Interviewer: The target is a tyrosine-type recombinase/integrase from Pseudomonadota, and the sequence may be just one domain of it.
Target: MFNHIWNTAREWGYTNSISPSTGVKKYKVQYRDIYVEDYILDKIYECASDDMKDIIDVAYLLGQRPIDVVKIHSTHIYDGLLHITQQKTGKKIRFEVIGRLSEIIKRRITEEKQWLFVNKWGRKLERRSLTDYFKETRKAAMEKYPELADEIAVVQMRDLRAKTATDISLKVDDQLARKQLGHSSSKTTQIYIRKDKPIKPIK
The binder is a nanobody.
Starting binder: QVQLVESGGGLVQAGGSLRLSCAASGFISRISYMAWYRQAPGKEREWVAAIYIYLGVTKYADSVKGRFTISRDNAKNTVYLQMNSLKPEDTAVYYCYVGTSGGYWGQGTQVTVSA

Backbone model:
């Protein structure tokens, strides 16, 4: 649930010209700045197989990277919790096995030692295969909804984690910030809650 | 599409208690966040409490901390707000909110606290 580089507020004052007189090379960190709107995710989801729907749901609800989603194993589920050790950071996080997550786990885990997500041969689903499945799903959604094709085409699995983080932050932190300032002004709220992404091909 | 049904509002004397309920139905598979907001006459809607469902984390506005408790039924998509030690300034319409697909609001339930 964290990403030092991902943080959507990451546009720093760093530029190629921060220190032009020294001759020291400057660096620029590029961030993926795509927010997947609910209506776009809904179209992708509609075209997803049952397996892909389950993967999308787990990835979005938990906000975990694709590599960590495909690593979920039945031995990581105990005491009513799903235990994840994030591959990139080593950090441990626990999720309550309730609601949709519980439904998915109950339906998919039928043996004591089993991967949550498997390929067509019953083996662990690899991250590359997940990426390919998502691209196929996206392509189907673009074909069914050609008026949204440009918005659908840019979506990647990793954007679900960013969407989760953004949705949590905007829908709760924004209201907390307004209350603590004691102001009716919502300038900061509107900056963070954006319906208009850089380019919408609508209409 | 998500439908929200609030219940449990009413008239209560100061110092009393009420328990609000909000049941979510419809397309609920992506609900990961539920909250309560309130709006007093002539004032802006304000946040009261929230629960992050899968992390099991709860948060409260300072004005209700220690008096209100948000909780969730693990078997249902229902969130509760237990309101204790009610004060006249708690009088408001209370709204349930779920964060998914553009956010959904309930119709609200009136809470009136008399002196």
């Amino acid at each position: 649930m964290f990403n030092h580089i991902w943080n959507t507020a990451r546009e720093w004052g760093y530029t190629n010209s921060i220190s032009p007189s020294t001759g020291v090379k400057k660096y620029k960190v590029q961030y993926r700045d795509i927010y997947v709107e609910d209506y776009i995710l809904d179209k992708i989801y509609e075209c997803a197989s049952d397996d892909m729907k389950d993967i999308i749901d787990v990835a979005y609800l938990l906000g975990q990277r694709p590599i960590d989603v495909v690593k979920i194993h039945s031995t990581h589920i105990y005491d009513g919790l799903l235990h994840i050790t994030q591959q990139k950071t080593g950090k441990k996080i626990r999720f309550e096995v309730i609601g949709r997550l519980s439904e998915i786990i109950k339906r998919r885990i039928t043996e004591e030692k089993q991967w949550l997500f498997v390929n067509k041969w019953g083996r662990k689903l690899e991250r590359r295969s997940l990426t390919d499945y998502f691209k196929e799903t996206r392509k189907a959604a673009m074909e069914k909804y050609p008026e949204l094709a440009d918005e659908i085409a840019v979506v990647q699995m990793r954007d679900l984690r960013a969407k989760t983080a953004t949705d949590i932050s905007l829908k709760v932190d924004d209201q907390l910030a307004r209350k603590q300032l004691g102001h009716s002004s919502s300038k900061t709220t509107q900056i963070y809650i954006r319906k208009d992404k850089p380019i919408k091909p609508i209409k | 599409q998500v439908q929200l049904v609030e219940s449990g509002g009413g008239l209560v004397q100061a110092g009393g208690s009420l328990r609000l309920s909000c049941a979510a139905s419809g397309f609920i598979s992506r609900i990961s966040y539920m909250a309560w907001y309130r709006q007093a006459p002539g004032k802006e809607r304000e946040w009261v409490a929230a629960i992050y469902i899968y992390l099991g984390v709860t948060k409260y506005a300072d004005s209700v901390k220690g008096r209100f408790t948000i909780s969730r039924d693990n078997a249902k998509n229902t969130v509760y707000l237990q309101m204790n030690s009610l004060k006249p300034e708690d009088t408001a319409v209370y709204y349930c909110y779920v964060g998914t697909s553009g956010g959904y609001w309930g119709q609200g339930t009136q809470v009136t606290v008399s002196a």
Structures and binding effects alike are computed here; they may be plausible, but nobody has measured them. The first mutant carries two substitutions, F27S and G102P. Do they weaken the interaction between the binder and the target?

Designer: Numbering simply runs along each chain, not by an antibody scheme. Phe27, at the start of CDR1, rests on the target's Tyr45. Gly102, in CDR3, only grazes the target's Asp38. No, the predicted interaction tightens, and this mutant becomes the template. Ser27 has no steady contact, while Pro102 sits against Asp38. Nearby, binder Thr100 gains a hydrogen bond to target Tyr60, and Ser101 gains one to Asp38. Proline is stiffer than glycine, so it may help hold CDR3 in place, but the two substitutions can't be credited separately.

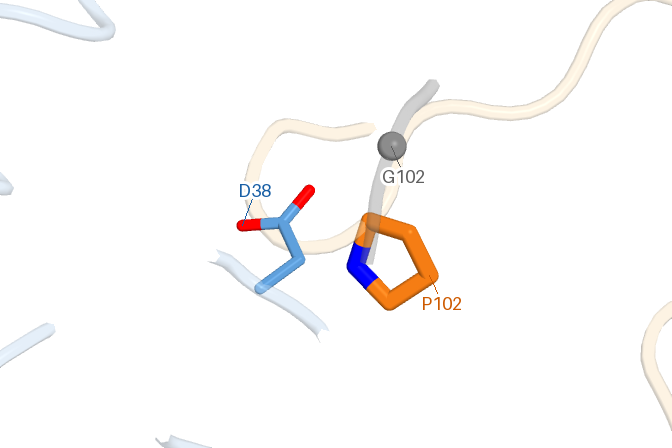
Close-up of G102P with the old binder laid onto the new pose: old side chain gray, new one orange, target residue Asp38 blue. Each close-up shows one of several predicted models, with close polar atoms joined by dashes; the text goes by what most predictions agree on, which may be fewer bonds.

Interviewer: Next, R30T in CDR1 together with Y54L in CDR2. Gain, loss or no change?

Designer: Arg30 lies on the target's Leu41 and Tyr60 and forms a salt bridge with Asp42. Tyr54 is more deeply involved: it packs on Leu61, Leu62, Ile98 and Leu101, its backbone pairs with that of Glu96, and its side chain hydrogen-bonds to the backbone of Arg100. The prediction is a loss, and a large one, so the template stays. The model finds no pose it can trust, which leaves no new contacts to read. Threonine can't replace arginine's charge, and leucine lacks tyrosine's ring and hydroxyl; either change could be responsible.

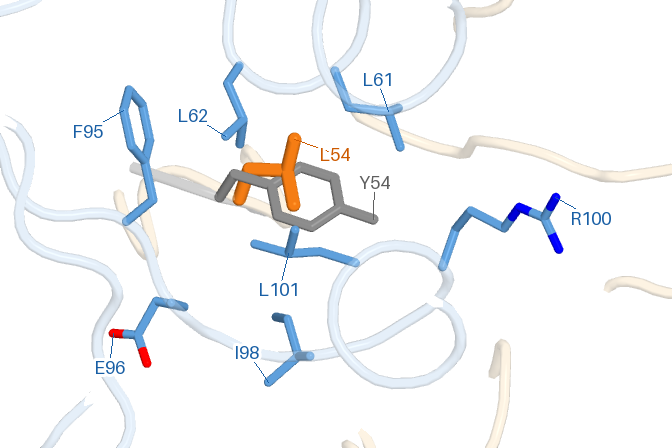
Close-up of Y54L, the mutant laid onto the template's pose, with target residues Leu61, Leu62, Phe95, Glu96, Ile98, Arg100 and Leu101.

Interviewer: I only have budget for variants that improve binding. Does L55Y qualify?

Designer: Leu55 is Tyr54's neighbor in CDR2, and it packs on the target's Phe95. It doesn't qualify; predicted binding drops sharply, and the template is unchanged. Again there is no reliable pose to inspect. Tyrosine is much bulkier than leucine, so a plausible reading is that the space beside Phe95 can't take it.

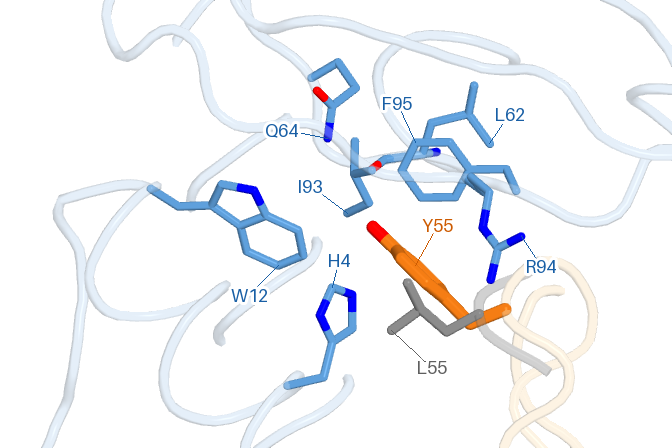
Close-up of L55Y, the mutant laid onto the template's pose, with target residues His4, Trp12, Leu62, Gln64, Ile93, Arg94 and Phe95.

Interviewer: A pair again: S29Y in CDR1 and S101N in CDR3. Do they help or hurt?

Designer: Ser29 lightly touches the target's Tyr45, Asp57, Leu61 and Arg100. Ser101 hydrogen-bonds to Asp38 and packs on Tyr60. Together they hurt, according to the prediction, so the template holds. Tyr29 actually makes fuller contact with Tyr45, Asp57 and Arg100. Asn101, though, has only loose contacts, among them Asp38 and Asp167, and the hydrogen bond is gone. That lost bond may outweigh what the tyrosine adds, but the pair doesn't prove it.

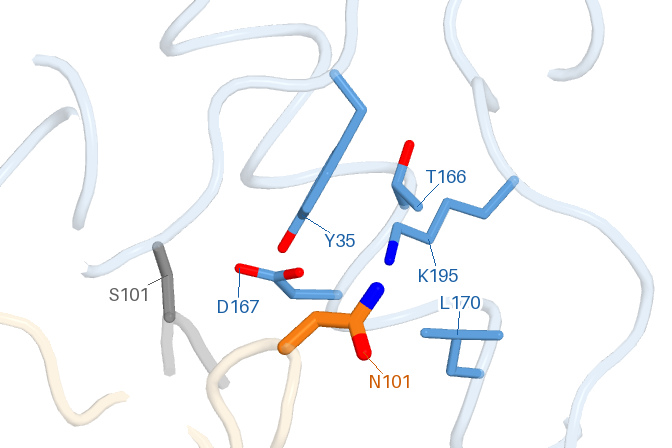
Close-up of S101N with the old binder laid onto the new pose, showing target residues Tyr35, Thr166, Asp167, Leu170 and Lys195.

Interviewer: Now a single substitution in CDR1, S32L. Does it weaken the interaction?

Designer: Ser32 does little in the template beyond grazing the target's Leu61. No, the interaction is predicted to tighten, and S32L joins the template. Leu32 now packs on Tyr60, Leu61 and Thr164, although Asn74 in the framework lets go of Ile98. The likely reason is that a greasy side chain suits this largely nonpolar patch better than a small polar one.

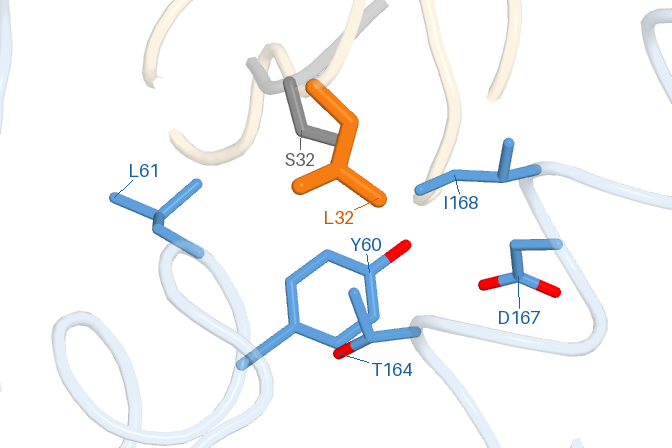
Close-up of S32L with target residues Tyr60, Leu61, Thr164, Asp167 and Ile168.

Interviewer: What about an acid at that same position, L32D? Gain, loss or no change?

Designer: What's at stake is the leucine's packing on Tyr60, Leu61 and Thr164. A loss, by the prediction; the template keeps Leu32. Asp32 merely brushes Tyr60 and Leu61. The pose shifts, with binder Tyr52 moving from Ile168 to Leu176 and Leu55 reaching Leu176 and Lys179. Those new contacts don't seem to make up for putting a charge where the leucine was buried against nonpolar groups.

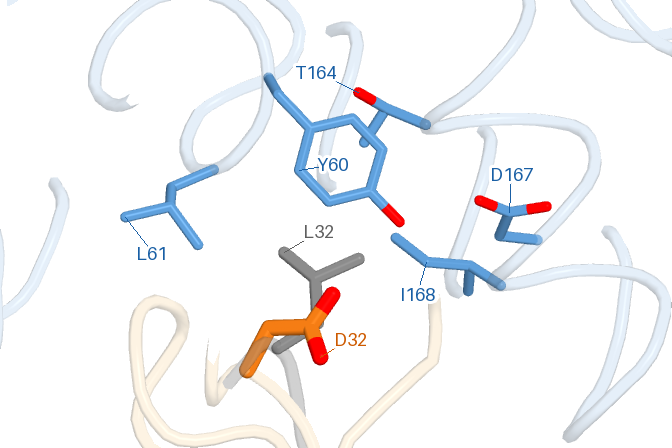
Close-up of L32D with target residues Tyr60, Leu61, Thr164, Asp167 and Ile168.

Interviewer: And L32D combined with V57I, in CDR2? Same budget: does it qualify?

Designer: Leu32 has the contacts just described, and Val57 packs on the target's Phe2. It doesn't qualify; predicted binding goes down, and the template stays put. Asp32 again has only faint contact with Tyr60 and Leu61. Ile57 swaps Phe2 for Leu176 as the pose shifts, and Ser101 loses its packing on Tyr60. The aspartate probably costs the same contacts as before, and the slightly larger isoleucine doesn't rescue it.

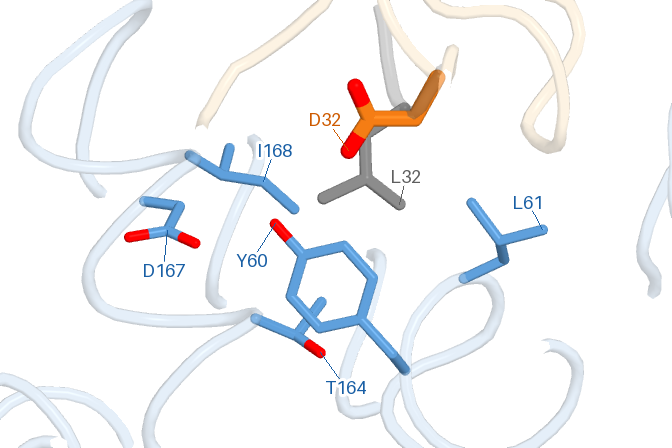
Close-up of L32D, in the mutant that also carries V57I, with target residues Tyr60, Leu61, Thr164, Asp167 and Ile168.

Interviewer: Back to position 29 in CDR1, this time S29A. Does it help or hurt?

Designer: In the current template, Ser29 just skims the target's Arg100. Neither: predicted binding stays about level, so the template isn't replaced. Ala29 has no steady contact, and the pose moves somewhat. With so little contact to begin with, trimming off a hydroxyl probably has little to cost.

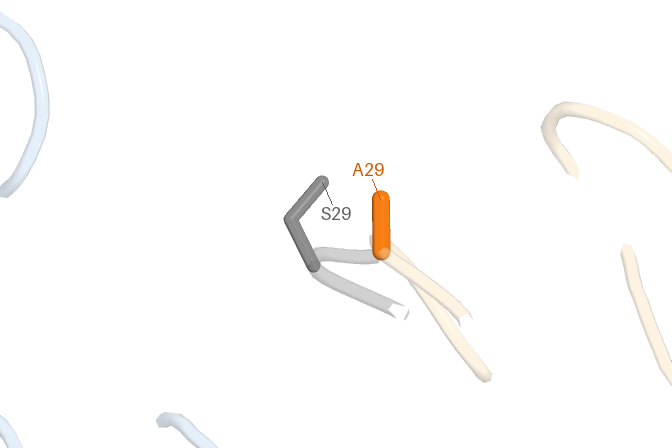
Close-up of S29A, where no target residue is close enough to be drawn.

Interviewer: Then Y54M in CDR2. Does it weaken the interaction?

Designer: Tyr54 packs on Leu61, Leu62, Phe95, Ile98 and Leu101, pairs backbone to backbone with Glu96, and reaches the backbone of Arg100 through its side chain. No, the interaction is essentially unaffected in the prediction, and the template remains. Met54 keeps Leu61, Phe95, Leu101 and the Glu96 pairing, but loses the rest. As the pose shifts, Leu32 gains Ile168, Tyr52 gains Leu176 and Arg72 gains Ile98. Methionine is long and greasy enough to fill part of the pocket, and those gains may cover the remainder.

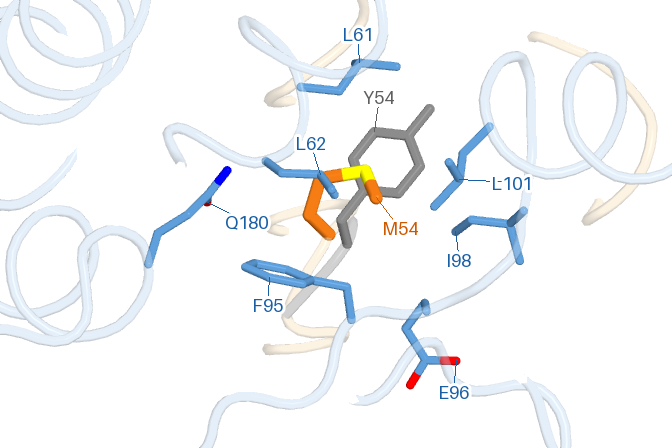
Close-up of Y54M with target residues Leu61, Leu62, Phe95, Glu96, Ile98, Leu101 and Gln180.

Interviewer: Next door, L55I. Gain, loss or no change?

Designer: Leu55 now packs on the target's Ile5 as well as Phe95. No change is predicted, so the template carries on as it is. Ile55 keeps Phe95 and gives up Ile5. Elsewhere, Leu32 picks up Ile168 while Tyr54 loses its bond to the backbone of Arg100. Isoleucine is as large and as greasy as leucine, which probably explains the tie.

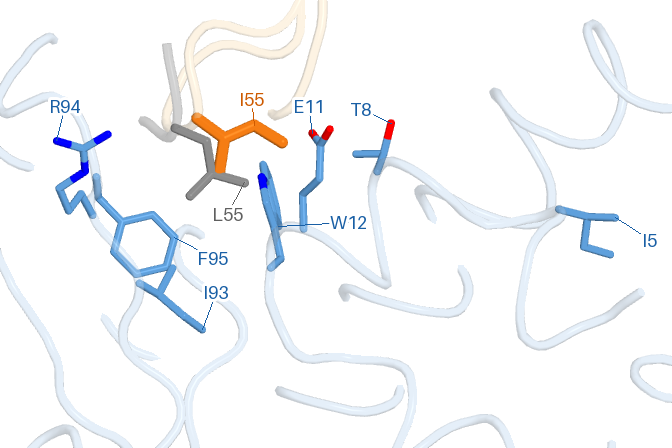
Close-up of L55I with target residues Ile5, Thr8, Glu11, Trp12, Ile93, Arg94 and Phe95.

Interviewer: Y33D, in CDR1. Does that one qualify for my budget?

Designer: Tyr33 packs on the target's Lys171 and hydrogen-bonds to its backbone. It doesn't qualify; predicted binding is flat, and the template stands. That is surprising, because Asp33 only brushes Ile168, and Ser101 trades its Asp38 bond and Tyr60 packing for a hydrogen bond to Tyr35. Leu32 does gain Ile168, but the contacts don't really explain why the result holds level.

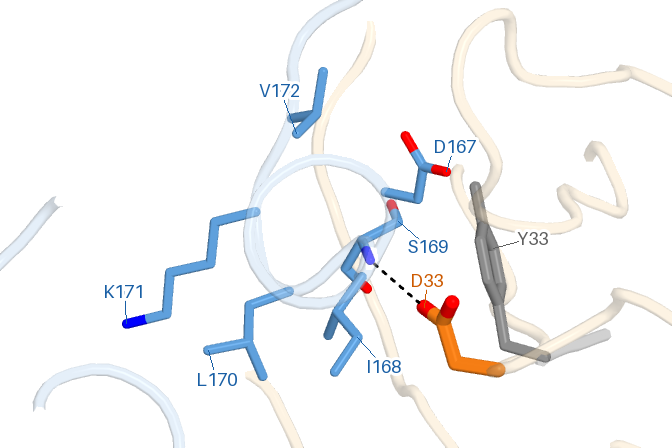
Close-up of Y33D with target residues Asp167, Ile168, Ser169, Leu170, Lys171 and Val172.

Interviewer: Another pair: V57M in CDR2 and T100Y in CDR3. Help or hurt?

Designer: Val57 packs on the target's Phe2. Thr100 hydrogen-bonds to Tyr60 and packs on Asp167 and Lys171. They hurt, by the prediction, and the template is kept. Met57 finds no steady contact. Tyr100 packs on Asp38 and Tyr60, without the old hydrogen bond. In the shifted pose, Arg30 loses Leu41 and Ser101 loses Tyr60, though Leu32 gains Ile168. The bulky tyrosine may be crowding its neighbors, but V57M could share the blame.

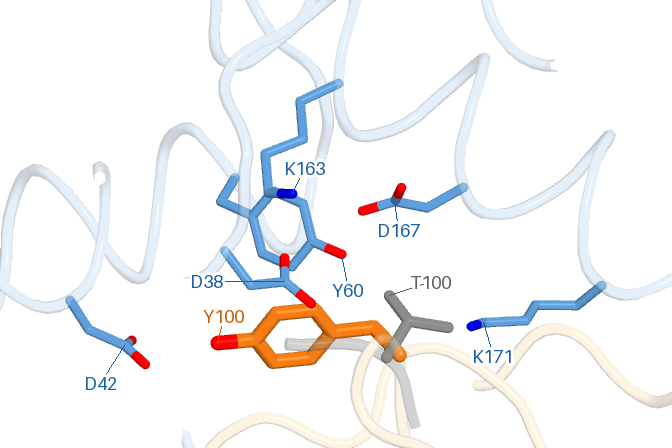
Close-up of T100Y with target residues Asp38, Asp42, Tyr60, Lys163, Asp167 and Lys171.

Interviewer: Y54F takes only the hydroxyl off Tyr54. Does it weaken the interaction?

Designer: That hydroxyl makes the side chain's hydrogen bond to the backbone of Arg100; the ring packs on Leu61, Leu62, Phe95, Ile98 and Leu101. Yes, it's predicted to weaken the interaction, and the template keeps its tyrosine. Phe54 retains all the packing and the backbone pairing with Glu96, but not the Arg100 bond. The pose shifts too, bringing Tyr52 to Leu176 and Leu55 to Lys179 and Gln180. The missing bond is the obvious suspect, yet methionine lacks it as well and holds level, so it can't be the whole story.

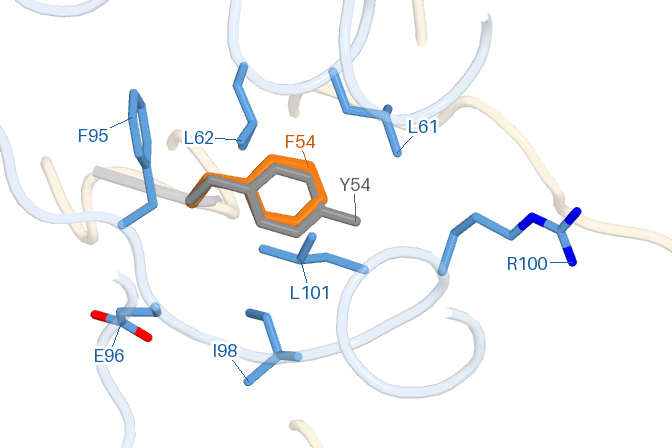
Close-up of Y54F with target residues Leu61, Leu62, Phe95, Glu96, Ile98, Arg100 and Leu101.

Interviewer: L32K in CDR1 with T100F in CDR3: gain, loss or no change?

Designer: Leu32 packs on Tyr60, Leu61 and Thr164, while Thr100 bonds to Tyr60 and touches Asp167 and Lys171. A severe loss is predicted, and the template survives. No dependable pose emerges, so there are no new contacts to compare. Lysine puts a charge on a mostly greasy patch, and phenylalanine can't make threonine's hydrogen bond; the two effects can't be separated.

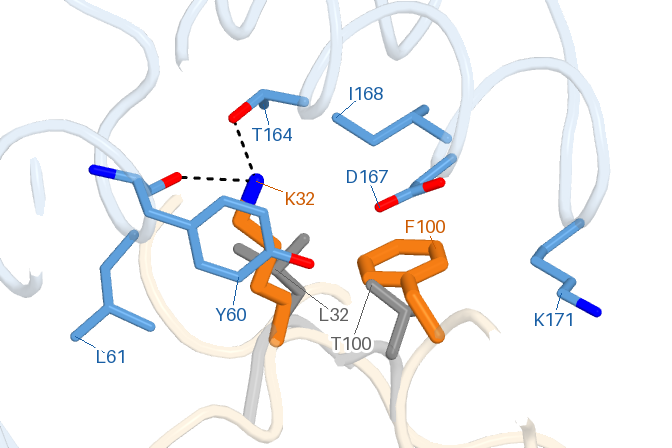
Close-up of L32K and T100F with target residues Tyr60, Leu61, Thr164, Asp167, Ile168 and Lys171.

Interviewer: One more at position 55, L55P. Would my budget cover it?

Designer: Leu55 is the residue packed on Ile5 and Phe95. It doesn't qualify; predicted binding goes down, and the template keeps leucine. Pro55 has only slight contact with Arg94 and Glu96. Next to it, Tyr54 loses its backbone pairing with Glu96, though its side chain gains bonds to the backbones of Ile98 and Leu101. Proline's rigid ring may disturb the loop as well as removing leucine's packing.

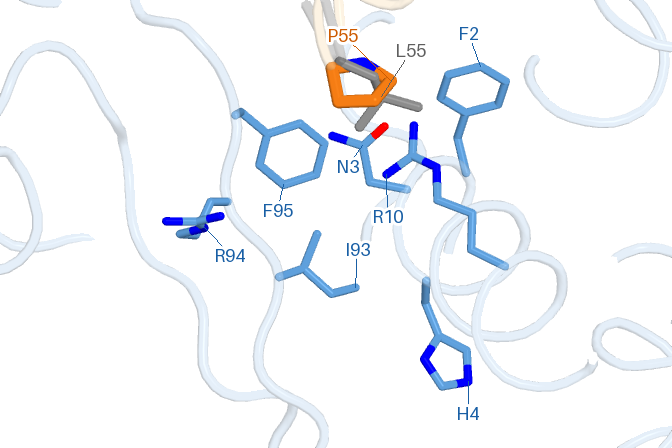
Close-up of L55P with target residues Phe2, Asn3, His4, Arg10, Ile93, Arg94 and Phe95.

Interviewer: And Y52L, also in CDR2. Does it help or hurt?

Designer: Tyr52 packs on the target's Ile168. It helps, and by a large margin in the prediction, so Y52L enters the template. Leu52 packs on Ile168, Leu176 and Gln180. The pose shifts: Tyr33 bonds to the backbone of Asp167, Leu32 reaches Ile168, and Arg30 leaves Leu41, Asp42 and Tyr60 for Asp57. A compact, greasy side chain probably fits this helical surface better than a large ring does.

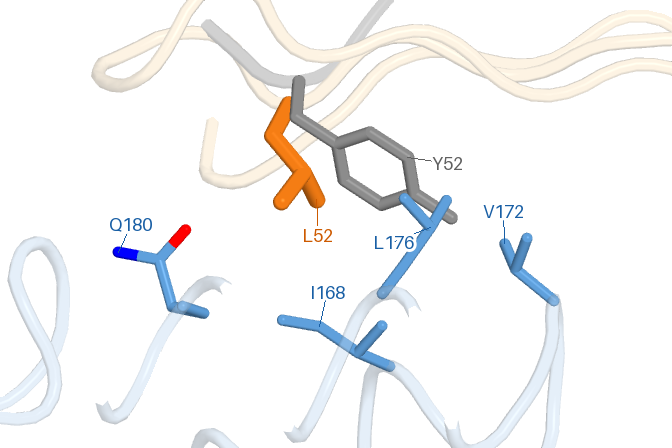
Close-up of Y52L with target residues Ile168, Val172, Leu176 and Gln180.

Interviewer: So which design finishes on top?

Designer: This last one, which carries F27S, G102P, S32L and Y52L and is predicted to bind far better than the starting nanobody.
Final binder: QVQLVESGGGLVQAGGSLRLSCAASGSISRILYMAWYRQAPGKEREWVAAILIYLGVTKYADSVKGRFTISRDNAKNTVYLQMNSLKPEDTAVYYCYVGTSPGYWGQGTQVTVSA

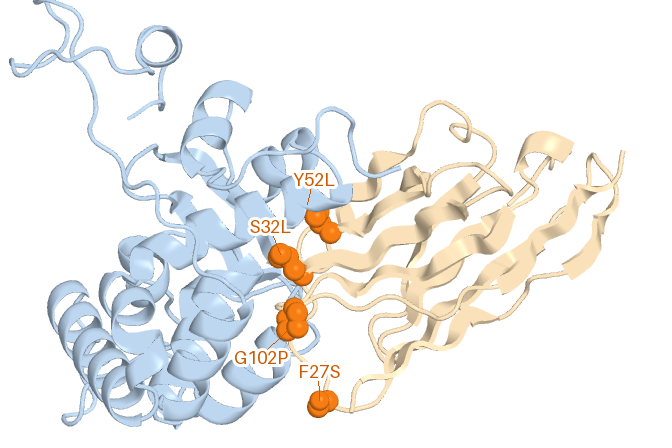
The whole final complex, target pale blue and binder pale orange, with the side chains that differ from the start as orange spheres.

Interviewer: What does this target want from a binder?

Designer: The predictions favor greasy, well-fitted side chains at the center. Position 32 wants leucine against Tyr60, Leu61, Thr164 and Ile168; aspartate loses ground both times, and lysine fails badly alongside T100F. Position 52 wants leucine on Ile168, Leu176 and Gln180. Position 55 takes leucine or isoleucine beside Phe95, but not bulky tyrosine or rigid proline.

Position 54 favors tyrosine, which combines packing with a hydrogen bond. Methionine matches it, phenylalanine falls short, and leucine is tried only with R30T.

Around that core, polar partners matter. Arg30 forms a salt bridge with Asp57 in the final model, Lys59 with Asp173 and Arg72 with Glu96, so keeping those positive charges looks sensible, though none is tested alone. In CDR3, small Ser101 and Thr100 look worth keeping near Asp38 and Tyr60, but their replacements are tried only in pairs. Pro102 arrives with F27S, so its own share is unknown.

Positions 29 and 33 look more forgiving: S29A and Y33D each leave predicted binding level, at least in the template where they are tried. What to avoid is charge at position 32, and bulk or proline at position 55.